# A minibinder for a peptidase M48 domain, substitution by substitution

The target is a Peptidase M48 domain-containing protein from *Pyrinomonas*.

Target sequence: MSLAERAIEEFGTRDVHEMARRAGVRIVFERWPLVSVGECETGLIRVNQTALERASEDAGWFSREGLERLIIAHELGHLLAAKWVEGEDHSEALVHDFVRELLDLPFAPTECERLWKR

Starting binder, the first parent: SKEKRKIKRRMYKLSFHIMILQMFAIQEGENASEELLDPFNSAMDEFRELYKKLLPDAKDTSKSAVVRIVVSWFTGEQ

Predicted starting complex, target first:
């Protein structure tokens, strides 16, 4: 069972805002320099409003709404992986797969890993 | 190795950030400010240094190579 499948089953939704709410995670929007677009800690996701304000409706899934969902899913994936996957060593690839599956995106973030295995 | 996994994990994290900032840089073009370009270039530089550590024989470590790698990660191509 993938992380996304487990989250959907546990929380009964694919909507990232509702999933965060049902998981007891607050979402806040704050402004800070673009050293990151989102941050998380236990019970909290911070979305960088500066990043959302740069979004363009012409950018497809980088529209403001699309980017907001992307960032929230990414941070939520980190929080759920930390909660449900034992050890500190859960990979960022697991979180990228969570985002792709939850949002039904057409991309796969694991290509660099294949290059390293050569 | 543990060190190799740490480097890969950091590169994956940077790739998410780089992809988003790259799209903003393309959209803004000549109007892009230091508020975008400084963190973008910093993330790109860190990614390039980590990439060189993992693949010392890499033939192309330019910024455009990094962008192609990052884009392929998000699109699933190759």

Every structure and every binding outcome below was computed, not measured in a laboratory.

## Glu35 to arginine, Leu36 to valine

The first mutant changes glutamate 35 to arginine and leucine 36 to valine, both in the binder's helix 2, and its modelled interface deteriorates sharply. In the parent, Leu36 packs against the target's Leu34, while Glu35 lightly touches Leu34 and Arg54. The mutant has no reliable predicted placement, so its contacts can't be compared. Arginine 35 may repel the target's Arg54, since both are positively charged. The parent stays.

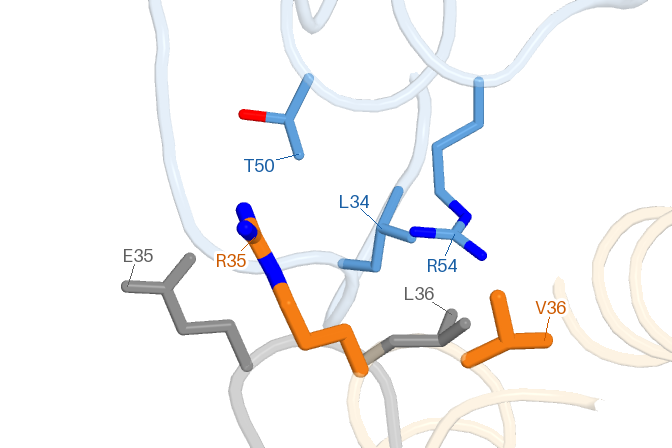
Glu35 to arginine and Leu36 to valine, with the old side chains in gray, the new ones in orange and the target's Leu34, Thr50 and Arg54 in blue. Each close-up shows one of several predicted models, with close polar atoms joined by dashes; the text goes by what most predictions agree on, which may be fewer bonds.

## Phe16 to leucine, Glu28 to glutamine

This mutant changes phenylalanine 16 to leucine and glutamate 28 to glutamine, both in helix 1. It is predicted to bind far more weakly, and the parent is kept. Phe16 packs on the target's Val37, Leu70 and His74, and Glu28 forms a salt bridge with its Arg54. The model can't place the mutant with confidence. Glutamine is neutral, so losing the charge pairing with Arg54 is a plausible part of the cause.

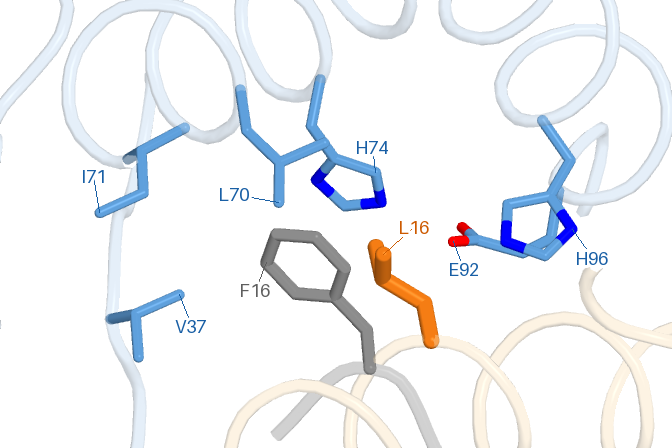
Phe16 to leucine, near the target's Val37, Leu70, Ile71, His74, Glu92 and His96.

## Lys8 to tyrosine, Met19 to alanine, Glu28 to isoleucine, Leu36 to asparagine

Three substitutions in helix 1 (lysine 8 to tyrosine, methionine 19 to alanine, glutamate 28 to isoleucine) join leucine 36 to asparagine in helix 2. Computed binding goes down by a large margin, and the parent remains. Lys8 and Met19 have no steady target contact beforehand, whereas Glu28 pairs with the target's Arg54 and Leu36 packs on its Leu34. No trustworthy pose emerges for the mutant. Polar asparagine is probably a poor partner for Leu34.

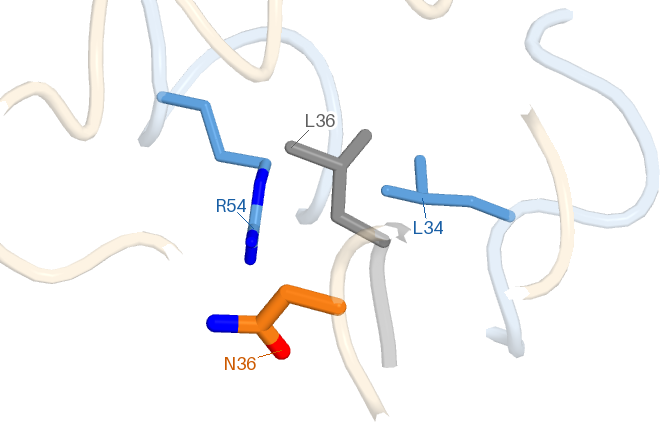
Leu36 to asparagine, laid onto the earlier design's pose, near the target's Leu34 and Arg54.

## His17 to leucine, Gln22 to serine, Arg48 to tyrosine, Phe74 to leucine

Histidine 17 to leucine and glutamine 22 to serine fall in helix 1, arginine 48 to tyrosine in helix 2, and phenylalanine 74 to leucine in helix 3. The modelled interface improves, and this mutant becomes the new parent. Leu17 gives up a hydrogen bond to the backbone of the target's Leu34 but still packs on Val35 and Ser36. Ser22 gains a light touch on Cys112 and Leu115, while residue 48 still contacts nothing steadily. Residue 74 moves from the target's Phe107 to His96, and its backbone now hydrogen-bonds to Arg100. Elsewhere, Leu36 loses Leu34. Nonpolar Leu17 may suit Val35 well, but the four changes can't be separated.

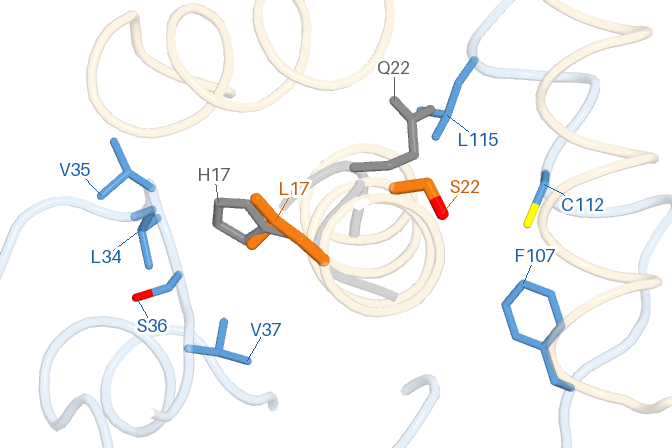
His17 to leucine and Gln22 to serine, near the target's Leu34, Val35, Ser36, Val37, Phe107, Cys112 and Leu115.

## Glu28 to valine, Val71 to isoleucine

With glutamate 28 changed to valine in helix 1 and valine 71 to isoleucine in helix 3, the mutant is predicted to bind much more weakly than the parent, which stays. Val28 touches nothing steadily, so the salt bridge to the target's Arg54 is gone. Ile71 packs on Pro109, where Val71 only brushed Phe107, Pro109 and Cys112. Among other shifts, Phe24 loses the target's Ala51 and Tyr12 loses His96. The missing charge pair is the likeliest culprit, though both edits came together.

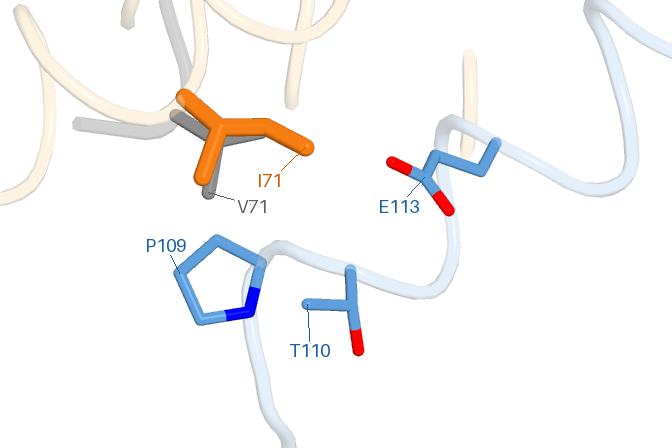
Val71 to isoleucine, with the old binder laid onto the new pose, near the target's Pro109, Thr110 and Glu113.

## Leu17 to phenylalanine, Lys63 to glutamate, Val67 to tryptophan

Here leucine 17 becomes phenylalanine in helix 1, while lysine 63 becomes glutamate and valine 67 tryptophan in helix 3. Computed binding goes down, and the parent is retained. Phe17 keeps the target's Val35 and Ser36 and adds Val37. Glu63 keeps Trp116 and adds Arg118. Trp67 gives up Trp116 but holds Cys112 and reaches Ala108 and Glu113. With so many contacts kept or gained, the contacts don't explain the decline.

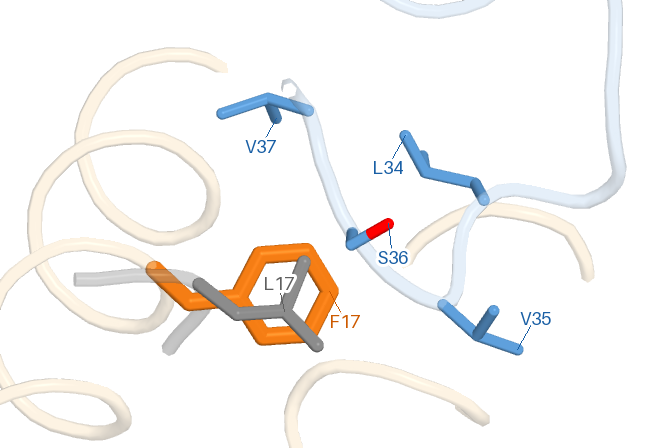
Leu17 to phenylalanine, near the target's Leu34, Val35, Ser36 and Val37.

## Tyr12 to leucine, Glu28 to leucine, Ser64 to valine

Tyrosine 12 and glutamate 28, both in helix 1, become leucine, and serine 64 in helix 3 becomes valine. The modelled interface deteriorates heavily, leaving the parent in place. Before the change, Tyr12 packs on the target's Glu92, Ala93 and His96, Glu28 bridges to Arg54, and Ser64 packs on Trp116. Afterward the predicted pose is too uncertain to read. Leucine lacks tyrosine's aromatic ring and hydroxyl, which may matter beside Glu92 and His96.

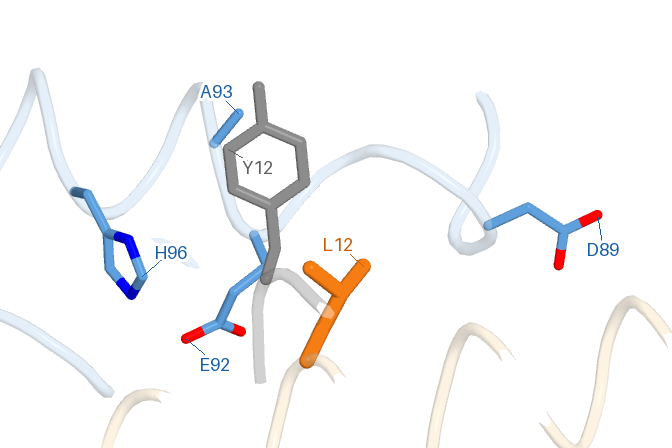
Tyr12 to leucine, near the target's Asp89, Glu92, Ala93 and His96.

## Pro39 to serine, Trp73 to histidine

This mutant carries proline 39 to serine in helix 2 and tryptophan 73 to histidine in helix 3. It is predicted to bind more tightly and becomes the parent. Ser39 loses the packing that Pro39 had on the target's Leu34. At 73, a faint touch on His96 gives way to a hydrogen bond from the binder's backbone to that residue. Met19 also gains Leu105 and Pro106. Histidine is smaller than tryptophan, which may let the backbone come closer; still, the two edits were not tested apart.

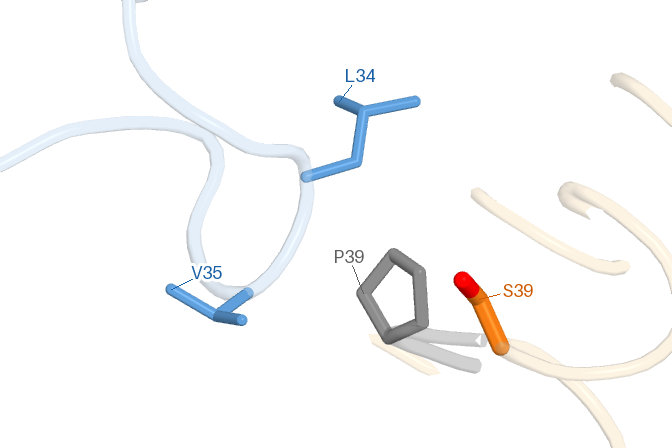
Pro39 to serine, near the target's Leu34 and Val35.

## Ser15 to threonine, Leu74 to methionine

Serine 15 to threonine in helix 1 and leucine 74 to methionine in helix 3 send computed binding down steeply, so the parent stays. Residue 15 grazes the target's His96 either way. Residue 74 changes more: Met74 packs on Pro109, losing Phe107 and the backbone hydrogen bond to Arg100. The binder's Thr61 also loses a backbone hydrogen bond, to Arg118. Losing these two bonds may account for part of the drop.

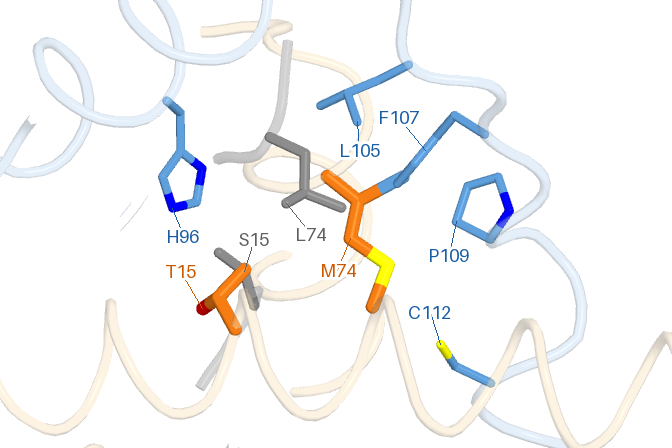
Leu74 to methionine and Ser15 to threonine, near the target's His96, Leu105, Phe107, Pro109 and Cys112.

## Phe16 to asparagine, Ile26 to tryptophan, Leu37 to methionine

Phenylalanine 16 to asparagine and isoleucine 26 to tryptophan change helix 1; leucine 37 to methionine changes helix 2. The mutant is predicted to bind far more weakly, and the parent holds. Phe16 had packed on the target's Val37, Leu70 and His74, Ile26 on Glu111, and Leu37 had lightly met Leu115. The model offers no dependable arrangement in their place. Small, polar asparagine is likely a poor substitute for phenylalanine beside Val37 and Leu70.

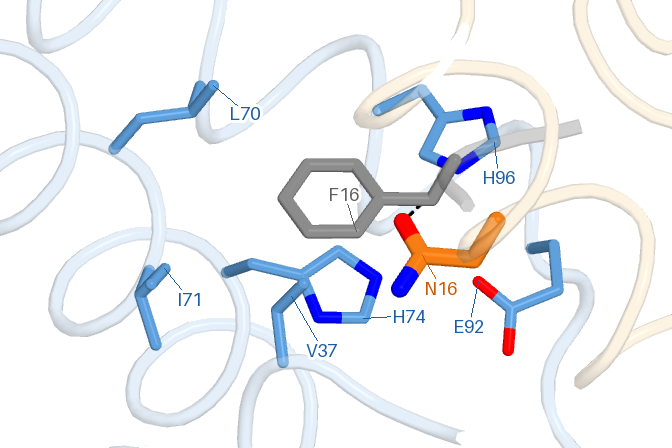
Phe16 to asparagine, near the target's Val37, Leu70, Ile71, His74, Glu92 and His96.

## Arg9 to isoleucine, Met44 to tryptophan, Tyr48 to methionine

Arginine 9 becomes isoleucine in helix 1, and in helix 2 methionine 44 becomes tryptophan and tyrosine 48 methionine. The modelled interface worsens greatly, and the parent is unchanged. The whole pose shifts. Ile9 only skims the target's Asp89, where Arg9 packed on Glu92. Trp44 loses Cys112 and Trp116, and Met48 loses Trp116 and Arg118, including a hydrogen bond to Arg118. Removing arginine's positive charge beside acidic residues probably hurts, but it is one change of three.

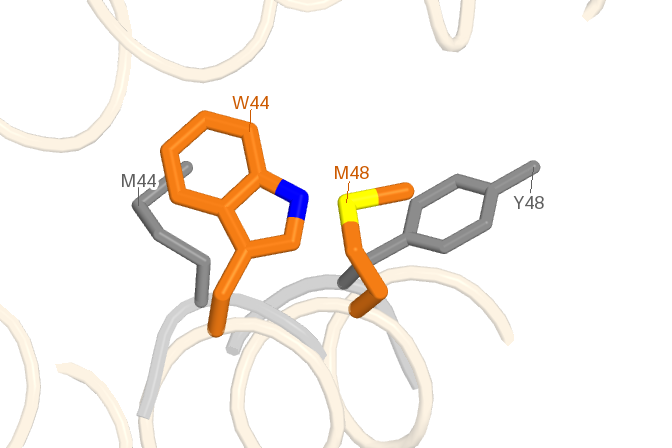
Tyr48 to methionine and Met44 to tryptophan, with the old binder laid onto the new pose and no target residue close enough to be drawn.

## Lys8 to arginine, Val70 to isoleucine, Gln78 to asparagine

Lysine 8 to arginine lies in helix 1, valine 70 to isoleucine in helix 3, and glutamine 78 to asparagine in the loop at the end of the chain. Computed binding goes up, making this mutant the next parent. Residues 8 and 78 have no steady target contact before or after. Ile70 only lightly touches the target's Pro109, whereas Val70 packed on Phe107. Elsewhere, Ile26 gains Leu115. These contacts don't clearly explain the gain.

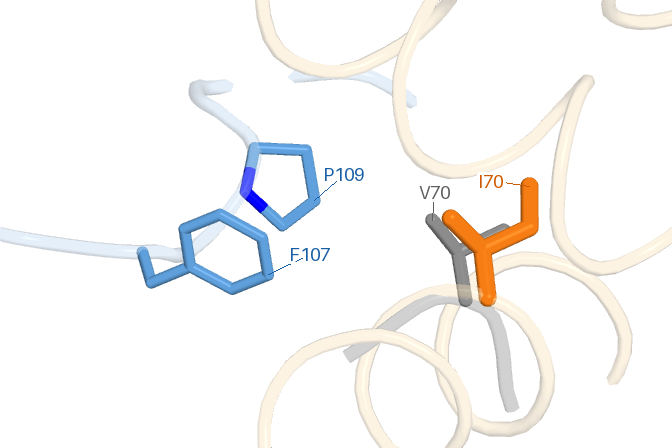
Val70 to isoleucine, near the target's Phe107 and Pro109.

## Ile26 to valine, Glu28 to tryptophan, Thr75 to glycine

Isoleucine 26 to valine and glutamate 28 to tryptophan alter helix 1, and threonine 75 to glycine alters helix 3. The mutant's predicted binding is much weaker, and the parent is kept. In that parent, Ile26 packs on the target's Trp61, Thr110, Glu111 and Leu115, Glu28 bridges to Arg54, and the backbone of Thr75 hydrogen-bonds to Arg100. None of this can be followed into a confident mutant pose. Neutral tryptophan can't replace glutamate's charge, a likely contributor.

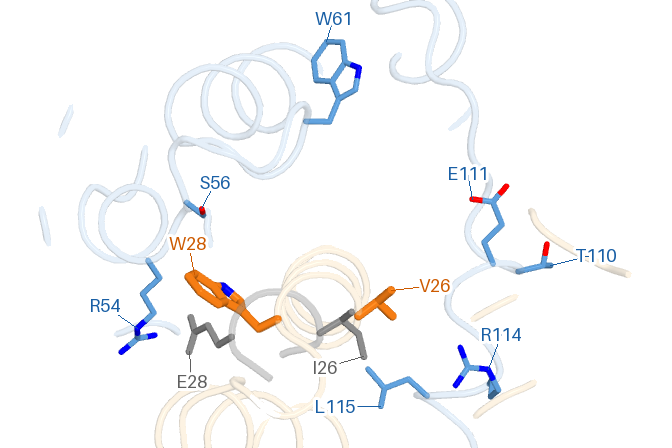
Ile26 to valine and Glu28 to tryptophan, near the target's Arg54, Ser56, Trp61, Thr110, Glu111, Arg114 and Leu115.

## Met19 to leucine, Ile26 to arginine, Leu74 to phenylalanine

Methionine 19 to leucine and isoleucine 26 to arginine, in helix 1, come with leucine 74 to phenylalanine in helix 3. The modelled interface deteriorates severely, so the parent stands. Leu19 keeps the target's Phe107 but drops Ala108 and Pro109. Arg26 keeps only Glu111. Phe74 retains its backbone hydrogen bond to Arg100 but trades Phe107, Ala108 and Pro109 for His96. A charged arginine probably fits poorly where isoleucine packed on Trp61 and Leu115.

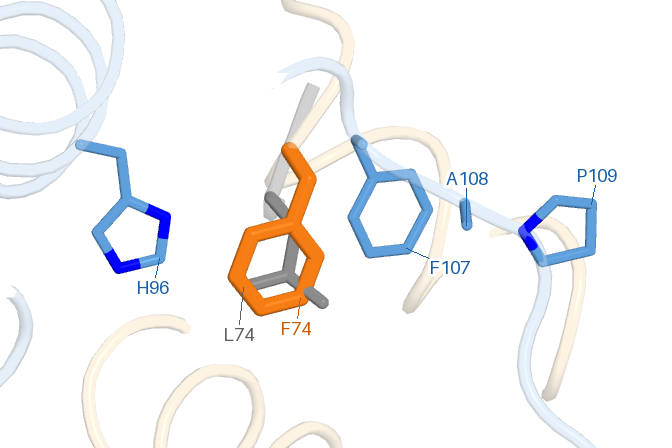
Leu74 to phenylalanine, near the target's His96, Phe107, Ala108 and Pro109.

## Met19 to isoleucine, Ile26 to threonine

Methionine 19 to isoleucine and isoleucine 26 to threonine, both in helix 1, give a mutant predicted to bind more weakly. The parent carries on. Ile19 barely reaches the target's Ala108, having lost Phe107 and Pro109, and Thr26 packs only on Glu111. Met44 also loses Cys112. Threonine is smaller and more polar than isoleucine, which may explain the lost packing at 26.

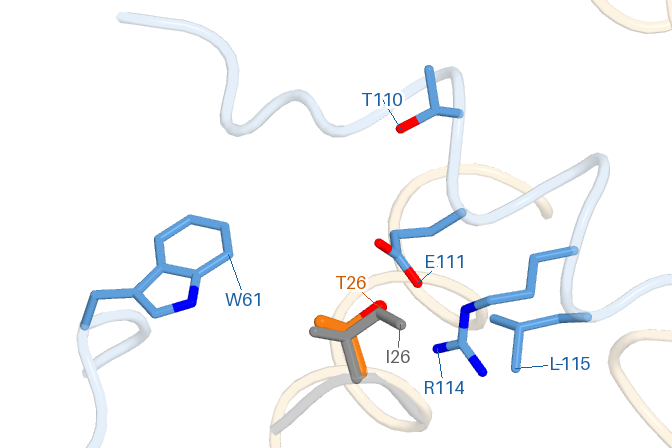
Ile26 to threonine, near the target's Trp61, Thr110, Glu111, Arg114 and Leu115.

## Met23 to isoleucine, Tyr48 to glutamate, Ser64 to glutamate, Thr75 to serine

Methionine 23 to isoleucine is in helix 1, tyrosine 48 to glutamate in helix 2, and serine 64 to glutamate and threonine 75 to serine in helix 3. Computed binding goes down drastically, and the parent remains. Ile23 keeps the target's Phe62 and adds Trp61. Glu48, however, loses Trp116 and Arg118, Glu64 loses a slight touch on Glu113, and Ser75 loses its backbone hydrogen bond to Arg100. Glutamate has no aromatic ring to offer Trp116, a probable factor at 48.

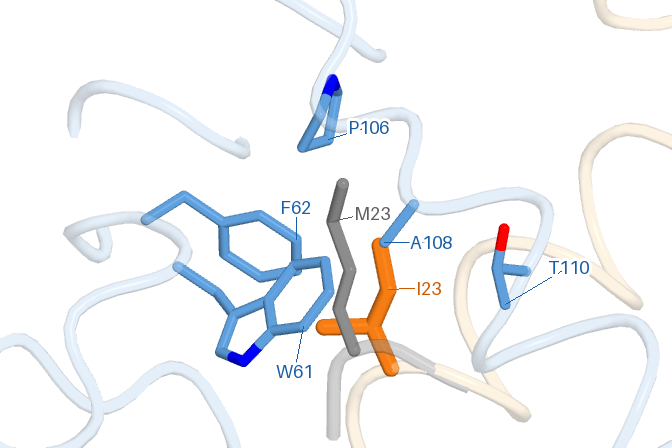
Met23 to isoleucine, near the target's Trp61, Phe62, Pro106, Ala108 and Thr110.

## Met44 to tyrosine, Asp45 to isoleucine, Leu74 to phenylalanine

Helix 2 takes methionine 44 to tyrosine and aspartate 45 to isoleucine, and helix 3 takes leucine 74 to phenylalanine. This mutant is predicted to bind far more weakly than the parent, which is kept. The pose shifts. Tyr44 loses the target's Cys112 and Trp116, and Ile45 loses a hydrogen bond to Trp116. Phe74 keeps its backbone bond to Arg100 but packs on His96, Val99 and Leu105 instead of Phe107, Ala108 and Pro109. Isoleucine's side chain can't hydrogen-bond, which may help loosen helix 2.

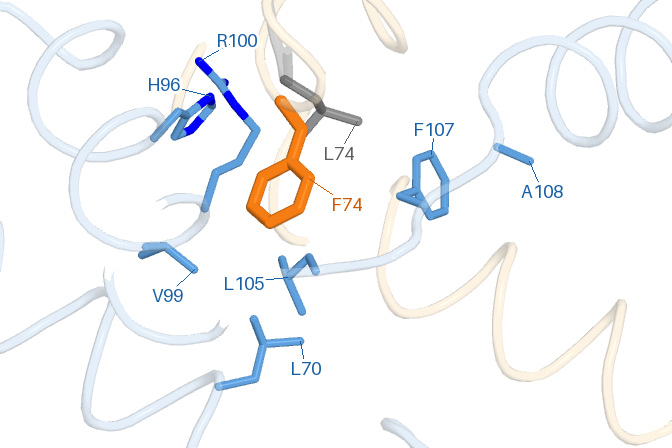
Leu74 to phenylalanine, near the target's Leu70, His96, Val99, Arg100, Leu105, Phe107 and Ala108.

## Phe24 to glutamine, Val66 to isoleucine, Val71 to isoleucine

Phenylalanine 24 to glutamine changes helix 1, while valines 66 and 71 become isoleucine in helix 3. The modelled interface deteriorates markedly, and the parent is retained. Ile66 still packs on the target's Trp116 and Ile71 on Pro109. Gln24 only lightly touches Ala51, Arg54 and Leu67, where Phe24 packed firmly. Arg5 also loses its salt bridge to Asp89. Polar glutamine is probably a weak replacement for phenylalanine's large nonpolar ring.

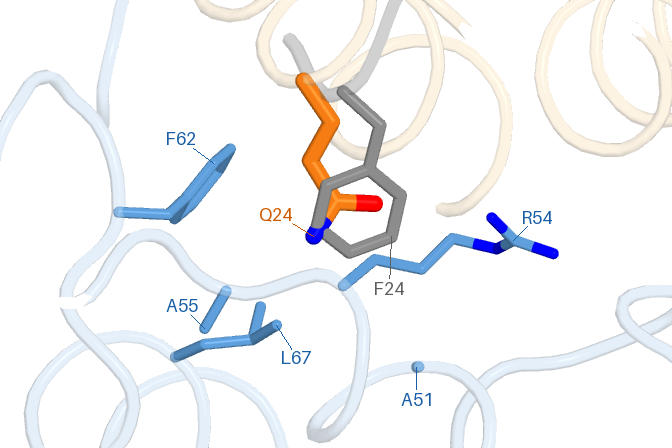
Phe24 to glutamine, near the target's Ala51, Arg54, Ala55, Phe62 and Leu67.

## The best design

The overall best is the parent that gained arginine 8, isoleucine 70 and asparagine 78. It is predicted to bind far more tightly than the starting design.

Final binder sequence: SKEKRKIRRRMYKLSFLIMILSMFAIQEGENASEELLDSFNSAMDEFYELYKKLLPDAKDTSKSAVVRIIVSHLTGEN

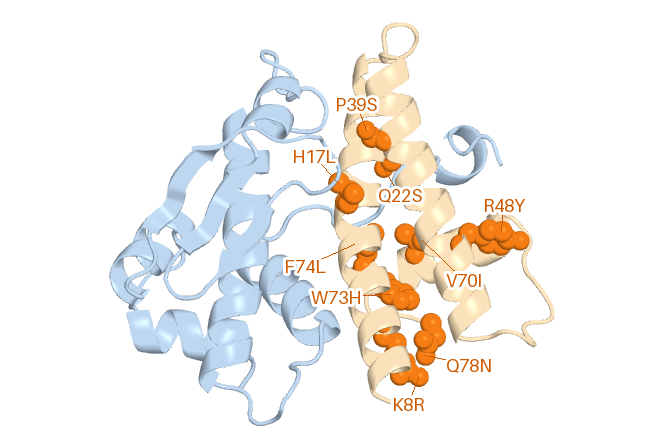
The whole final complex, with the target in pale blue, the binder in pale orange and the side chains that differ from the start as orange spheres.

## What this target wants from a binder

The predictions favor a helix 1 with a nonpolar face and charged residues at chosen points. Phe16 and Phe24 fill the area around the target's Val37, Leu67, Leu70 and Ala51; leucine or asparagine at 16, and glutamine at 24, appear only in losing mutants. Leucine suits 17, and Tyr12 is best kept beside Glu92 and Ala93. Met19 and Ile26 also look worth keeping: every replacement tried at either falls in a losing mutant, even the nonpolar ones.

Charge should match its partner. Arg5 and Arg9 face the target's Asp89, and Glu28 faces its Arg54. Every neutral replacement at 28 coincides with a large predicted loss, though never alone.

On helix 2, the predictions favor Met44, Asp45 and Tyr48 around Trp116 and Arg118; bulky aromatics at 44, and methionine or glutamate at 48, lose those contacts. On helix 3, Leu74 packs on Phe107, Ala108 and Pro109, and phenylalanine or methionine there does worse in company with other edits. The backbones of residues 73, 74 and 75 hydrogen-bond to His96 and Arg100, so changes that disturb this stretch are best avoided.

Because the substitutions always came in groups, these are leanings, not isolated effects. A new contact is no guarantee either: several losing mutants gained some.